# A minibinder against archease from Nitrospirota

Target, archease from Nitrospirota: MSYRAIDVAGDIGLRAEGKTLEECFVNAGLGLYSLITDINLVKPAQKSEISISEETLEDLLVSFLNELIFQFDAYGFIGREIKLELKEKSLKAEVYGESFNPEKHERKLLVKAATYHNLVLKKENDYWIAEIIFDI

Starting design, a 69-residue minibinder: NKEERYLKKDIKWVKKMMKKYEQAFEEAMKKTTDPEEKEKIAIKFEPIQSYVQARLEKAERELEEVESQ

The site centers on a helical stretch of the target, where acidic D59, E67 and D73 and polar S63 and N66 lie among V62, F70, A74 and Y75. Around it are the target's strand residues K112, A113 and D135 and loop residues such as E54, T115 and Y116. The binder meets this surface with two helices. Helix 1 presents K9, K12, W13, K16, M17, K20, Y21 and A24, and helix 2 presents K44, F45, I48 and Y51.

All structures and outcomes here are computed, not measured. Each design is made from the best design so far and compared with it.

## K20→I + I48→E

With K20→I + I48→E, the binder is predicted to bind far less tightly. Beforehand, K20 forms a salt bridge with target E67 and rests against target F70, while I48 lies against target D73. The edited binder cannot be placed with confidence. Losing a charge pair and putting an acid beside an acid are both plausible causes. The starting design stays.

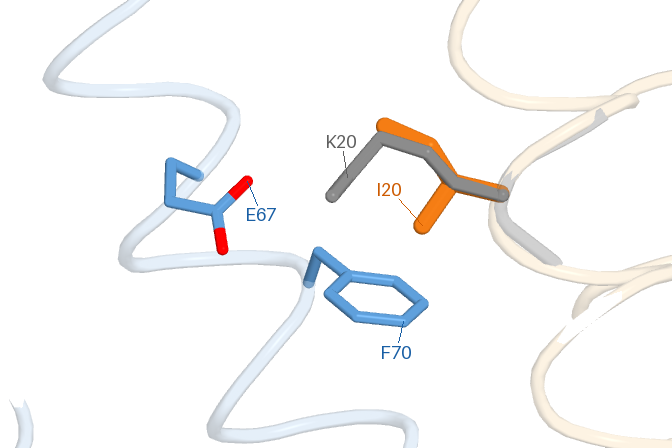
K20→I beside target E67 and F70, with the old side chain in gray, the new one in orange and target residues in blue. Here and below, any dashes link polar atoms that lie close in one sampled model; the text follows the consensus of the predictions, so the two can differ.

## Y21→I + F45→W

Per the model, Y21→I + F45→W probably impairs recognition of the target severely. Y21 touches target F70 and D73 and hydrogen-bonds to D73, whereas isoleucine, with no hydroxyl, keeps only F70. W45 retains the contact F45 makes with target A74 and adds F70. The lost hydrogen bond or the bulkier ring could be responsible, and neither edit is kept.

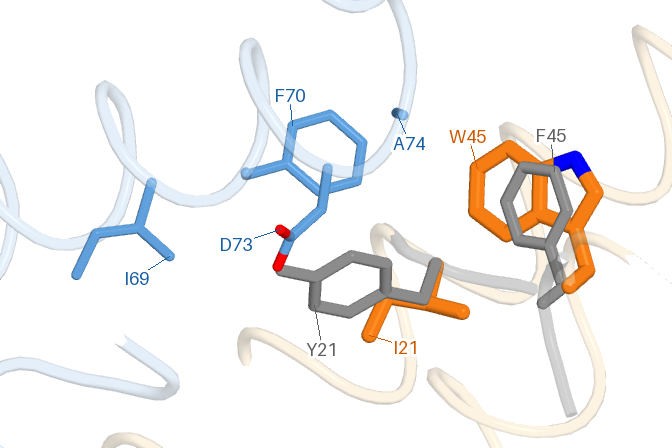
Y21→I + F45→W with target I69, F70, D73 and A74.

## R55→Y

From what the model says, R55→Y likely has little effect on binding. On helix 2, R55 only grazes target A113, A114 and T115. The tyrosine settles against target T115 and D135, but binder Y51 loses its hold on D135, while binder D10 gains a backbone hydrogen bond to target Y116. Gains and losses seem to cancel, and R55 stays.

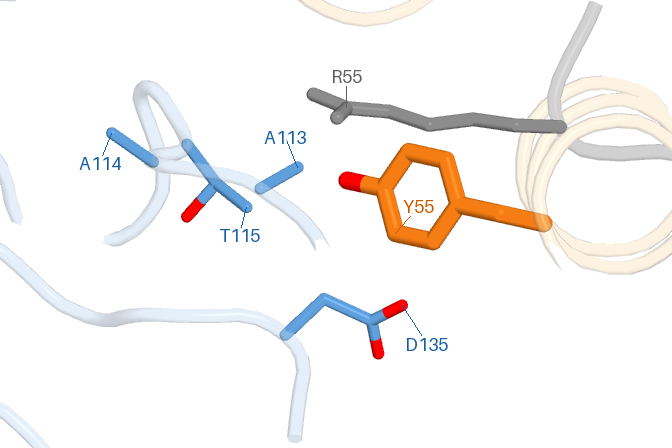
R55→Y with target A113, A114, T115 and D135.

## Y6→M + Y21→I

According to the prediction, Y6→M + Y21→I makes the binder worse at holding the target. Near the start of helix 1, methionine reaches target Y116, where Y6 has no lasting contact. I21 again keeps target F70 and gives up target D73. That recurring loss points toward position 21, although the edit is not tested alone. Both edits are dropped.

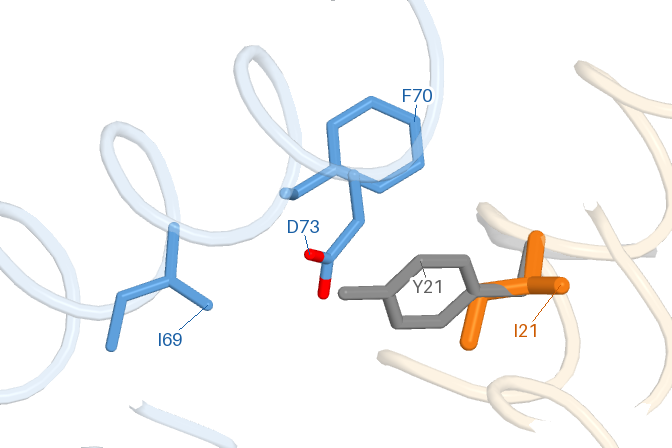
Y21→I with target I69, F70 and D73.

## Y6→S + Y21→H

With Y6→S + Y21→H, the binder appears in the model to bind less tightly. S6 touches target Y116, and H21 stays against target F70 but makes no hydrogen bond to target D73. Histidine is aromatic and polar, yet shorter than tyrosine, so reach may matter here. A new salt bridge from binder R55 to target D135 does not make up the difference, and the starting design remains the best so far.

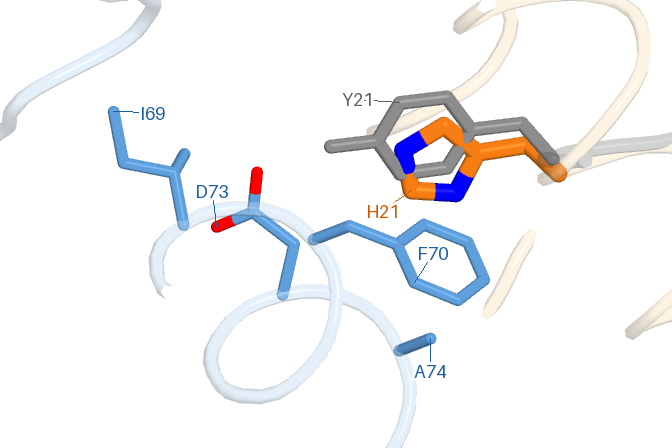
Y21→H with target I69, F70, D73 and A74.

## M17→Y + I43→E

Per the model, M17→Y + I43→E probably enhances recognition of the target. In the middle of helix 1, M17 touches only target F70. Tyrosine spreads across target N66, E67 and F70 and hydrogen-bonds to E67, including its backbone. Position 43 has no stable target contact with either residue. The contacts suggest that the tyrosine is responsible, though the edits are not separated. Both are carried forward in the new best design so far.

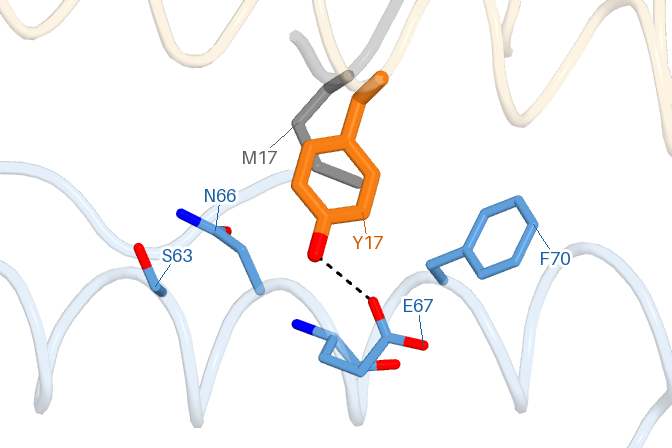
M17→Y with target S63, N66, E67 and F70.

## A24→W + F45→M

From what the model says, A24→W + F45→M likely diminishes binding. A24 sits against target F70 and Y75, and tryptophan adds target A74, which position 45 no longer holds as methionine. Binder Y17 also loses its side-chain hydrogen bond to target E67 and its packing against E67 and F70. The large indole may crowd F70 and disturb the fit nearby. Neither edit is kept.

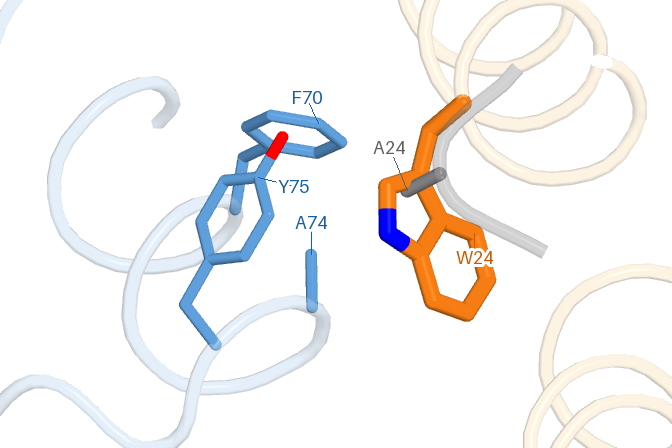
A24→W with target F70, A74 and Y75.

## K20→Q + F45→Y

According to the prediction, K20→Q + F45→Y weakens the binder's hold on the target. Glutamine still lies on target F70, but replaces the salt bridge to target E67 with a neutral hydrogen bond. Y45 only brushes target A74, and binder Y17 leaves E67 for the backbone of target K112. Even these conservative edits seem to unsettle the center of the interface, and both are dropped.

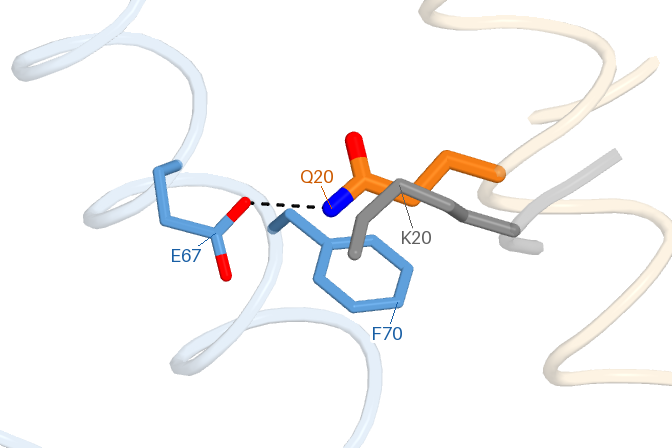
K20→Q with target E67 and F70.

## Y21→V + F45→H

With Y21→V + F45→H, the predicted binding is far weaker. The model finds no reliable placement for the binder, so new contacts cannot be read. Valine cannot supply the hydrogen bond Y21 makes to target D73, and histidine is a more polar partner than phenylalanine for target A74. Either could contribute, and the best design so far is unchanged.

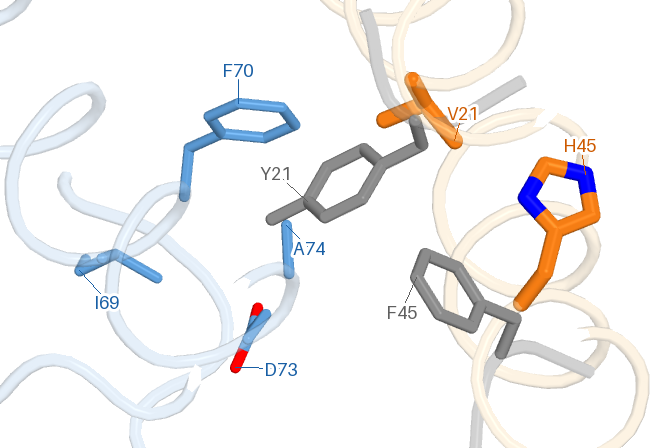
Y21→V + F45→H with target I69, F70, D73 and A74.

## Y6→A + Y51→R

Per the model, Y6→A + Y51→R probably improves recognition of the target. Y51 lies on target K112, A113 and D135 and hydrogen-bonds to D135. Arginine instead forms a salt bridge with target D73 and rests against target L110 and K112. Position 6, by now touching target Y116, keeps that contact as alanine, while binder D10 gains target T115 and Y116, including a backbone hydrogen bond. The new charge pair and a closer fit at this loop may both help. Both edits are carried forward.

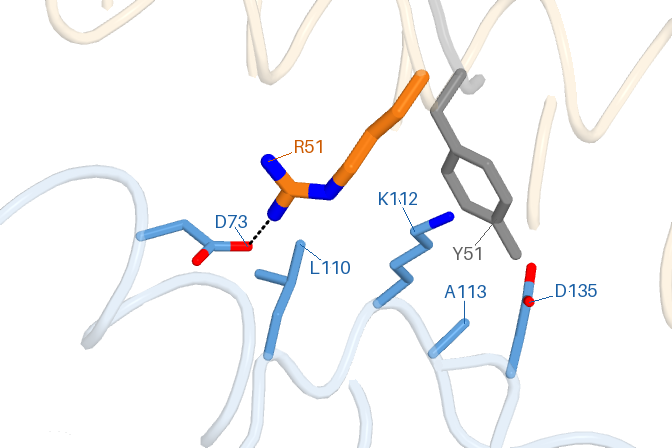
Y51→R with target D73, L110, K112, A113 and D135.

## Y17→K

From what the model says, Y17→K likely diminishes binding sharply. The tyrosine's contacts with target N66, E67 and F70 all disappear, and lysine makes only a hydrogen bond to the backbone of target K112. Binder A24 also loses target Y75. Despite the acidic E67 nearby, the added positive charge finds no salt bridge and may disturb how helix 1 sits. Y17 stays.

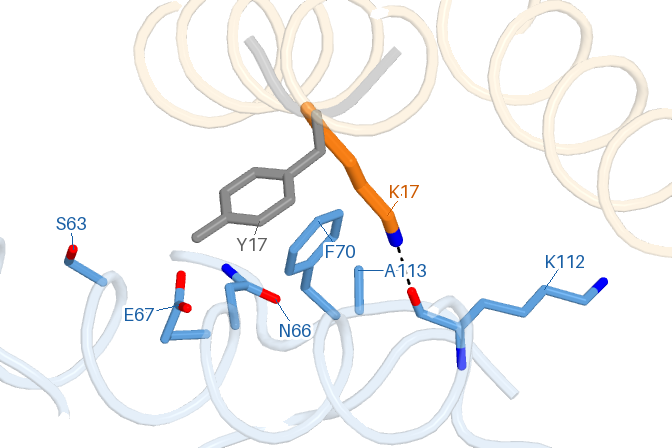
Y17→K with target S63, N66, E67, F70, K112 and A113.

## W13→Q

According to the prediction, W13→Q makes the binder better at holding the target. At this stage, W13 lies against target E54, S63 and Y116 and hydrogen-bonds to Y116. Glutamine touches target V62 and hydrogen-bonds to target S63 and N66, and binder K16 gains a salt bridge with target E54. A smaller side chain probably fits more easily against the target helix and leaves E54 accessible. This becomes the best design so far.

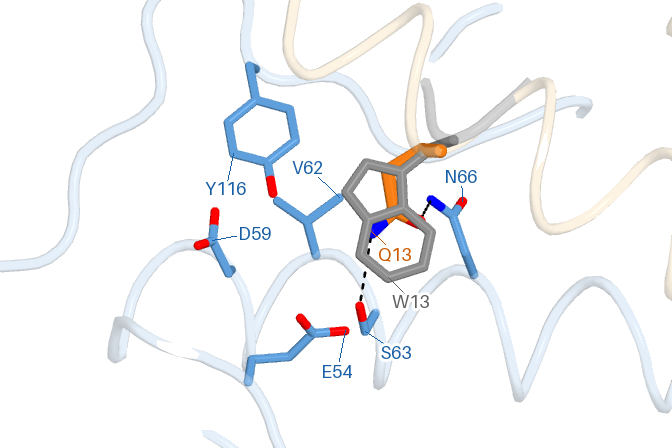
W13→Q with target E54, D59, V62, S63, N66 and Y116.

## Q13→I

With Q13→I, the modelled binder appears to bind about as tightly. Isoleucine gives up the hydrogen bonds to target S63 and N66 but nestles against target V62 and N66. Since a nonpolar residue does about as well, the gain over tryptophan probably owes more to size and fit than to those hydrogen bonds. Q13 stays.

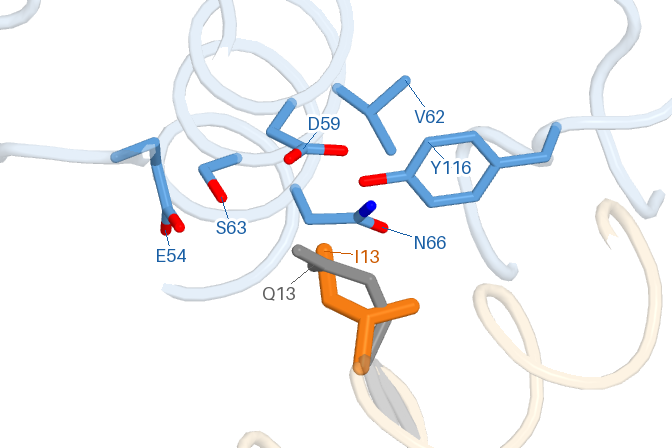
Q13→I with target E54, D59, V62, S63, N66 and Y116.

## K16→R + Y17→S

Per the model, K16→R + Y17→S probably leaves recognition of the target intact. Arginine reproduces the lysine's salt bridge to target E54 and hydrogen bond to target S63. Serine loses all of the tyrosine's contacts with target S63, N66, E67 and F70. The contacts do not explain why this costs so little: a small residue may be harmless here, or R16 may compensate. Neither edit is kept.

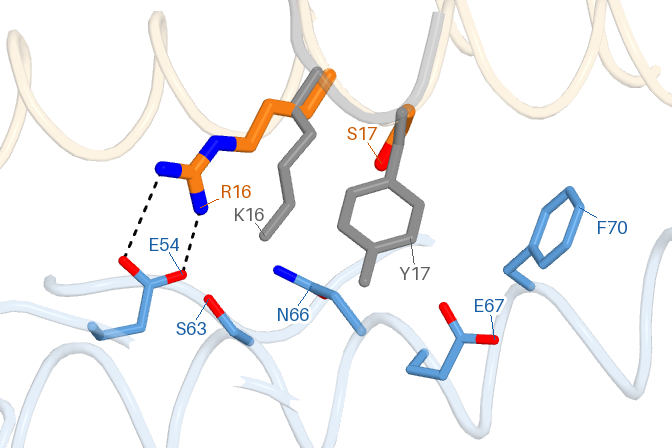
K16→R + Y17→S with target E54, S63, N66, E67 and F70.

## D10→Y + I48→V

From what the model says, D10→Y + I48→V likely weakens binding. D10 lies against target T115 and Y116 and hydrogen-bonds to the Y116 backbone. Tyrosine leaves Y116, lying on target A113 and T115 and bonding to target D135, which loses its salt bridge with binder R55. V48 still touches target D73. The rearranged loop contacts or the shorter side chain at 48 could explain the decline, and both edits are dropped.

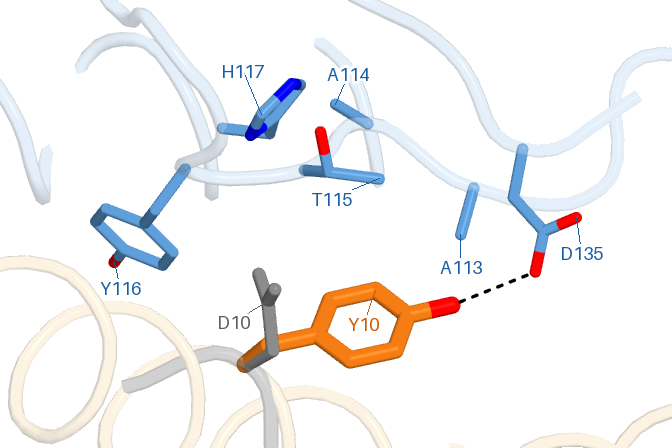
D10→Y with target A113, A114, T115, Y116, H117 and D135.

## K44→A + A59→L

According to the prediction, K44→A + A59→L makes the binder no better or worse at holding the target. Alanine removes the contact and backbone hydrogen bond that K44 makes with target A74. Binder position 59 has no lasting target contact before or after. The K44 interaction therefore seems to contribute little, and the best design so far stands.

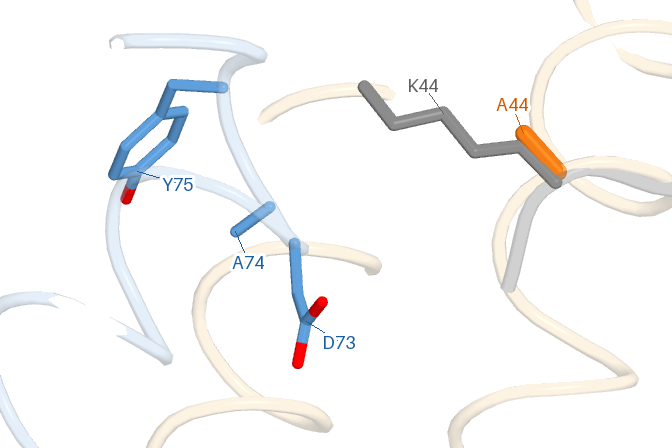
K44→A with target D73, A74 and Y75.

## Y17→I

With Y17→I, the binder is expected to bind less tightly. Isoleucine touches only target N66, losing the hydrogen bonds to target S63 and E67 and the contact with target F70. Lost contacts alone are an incomplete explanation, since the serine design loses more and holds level. The branched side chain may also fit awkwardly against the target helix. Y17 stays.

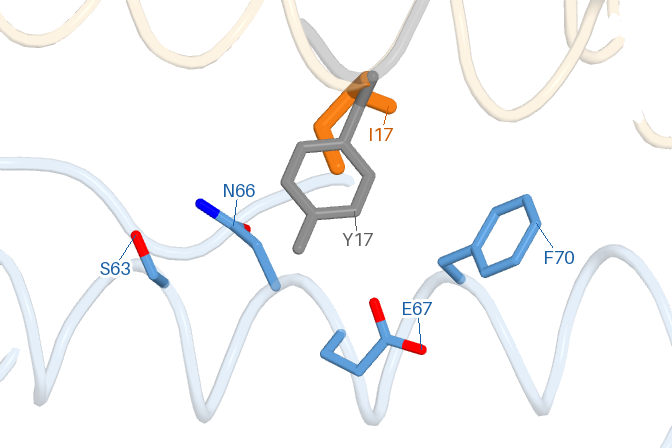
Y17→I with target S63, N66, E67 and F70.

## Q13→K + F45→V

Per the model, Q13→K + F45→V probably impairs recognition of the target. K13 keeps a hydrogen bond to target S63 but leaves target V62 and N66. Its salt bridge to target E54 comes at the expense of the one from binder K16, so no charge pair is gained overall. Valine, shorter than phenylalanine, loses target A74. Either edit could account for the result, and neither is kept.

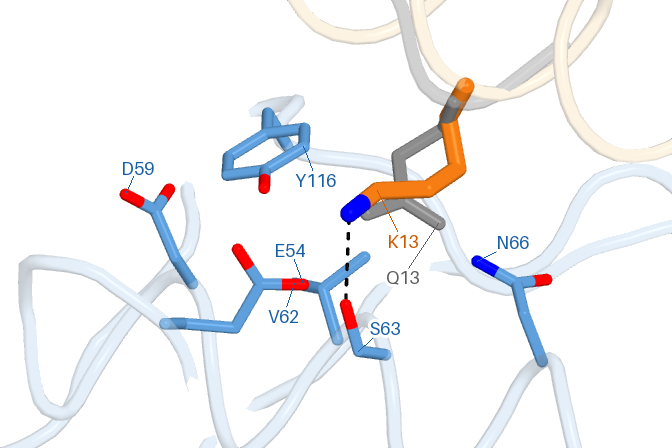
Q13→K with target E54, D59, V62, S63, N66 and Y116.

## R55→L

From what the model says, R55→L likely leaves binding about the same. R55 now forms a salt bridge with target D135. Leucine instead lies against target K112 and D135, and binder K58 takes over the salt bridge. As with the earlier tyrosine, the position appears tolerant, perhaps because neighbors can compensate. R55 stays.

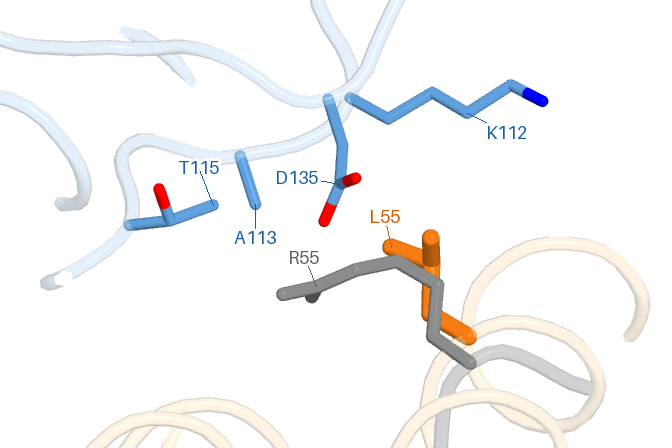
R55→L with target K112, A113, T115 and D135.

## The best design overall

The best design carries Y6→A + W13→Q + M17→Y + I43→E + Y51→R. It is predicted to bind far better than the starting design, with a confidently modelled interface.

Its sequence: NKEERALKKDIKQVKKYMKKYEQAFEEAMKKTTDPEEKEKIAEKFEPIQSRVQARLEKAERELEEVESQ

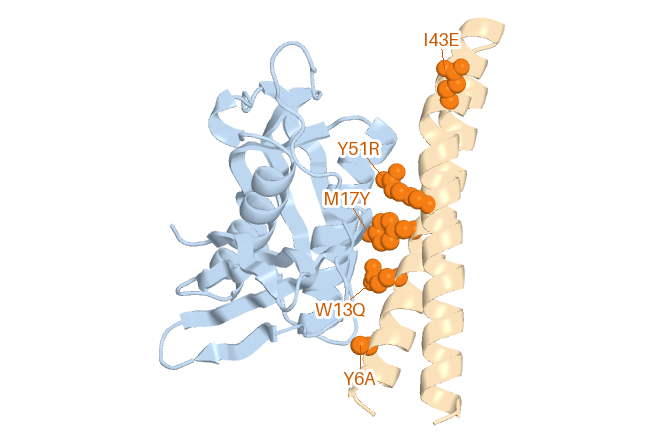
The whole final complex, with the target in pale blue, the binder in pale orange and side chains that differ from the start as orange spheres.

## What this target wants from a binder

The predictions favor positive charges placed opposite the target's acids: binder K9 at D59, lysine or arginine 16 at E54, K20 at E67 and R51 at D73. Extra lysines do not automatically help, as the designs with K13 and K17 show.

Around target F70, D73 and A74, the predictions favor keeping binder K20, Y21, A24, F45 and I48. Every design that changes one of these fares worse, though always with a second edit, so their individual weights are uncertain. Y21 offers both a ring for target F70 and a hydroxyl for target D73, and F45 gives target A74 a nonpolar partner.

At binder position 17, tyrosine is favored over isoleucine and especially lysine, although serine is tolerated alongside R16. Position 13 suits a medium-sized, uncharged residue such as glutamine or isoleucine better than tryptophan. Binder A6 and D10 sit well against the target's Y116 loop, while positions 44, 55 and 59 appear permissive. The predictions argue against bulky rings at binder positions 10 and 24, and against an acid at 48 facing target D73, though each of these warnings rests on paired edits.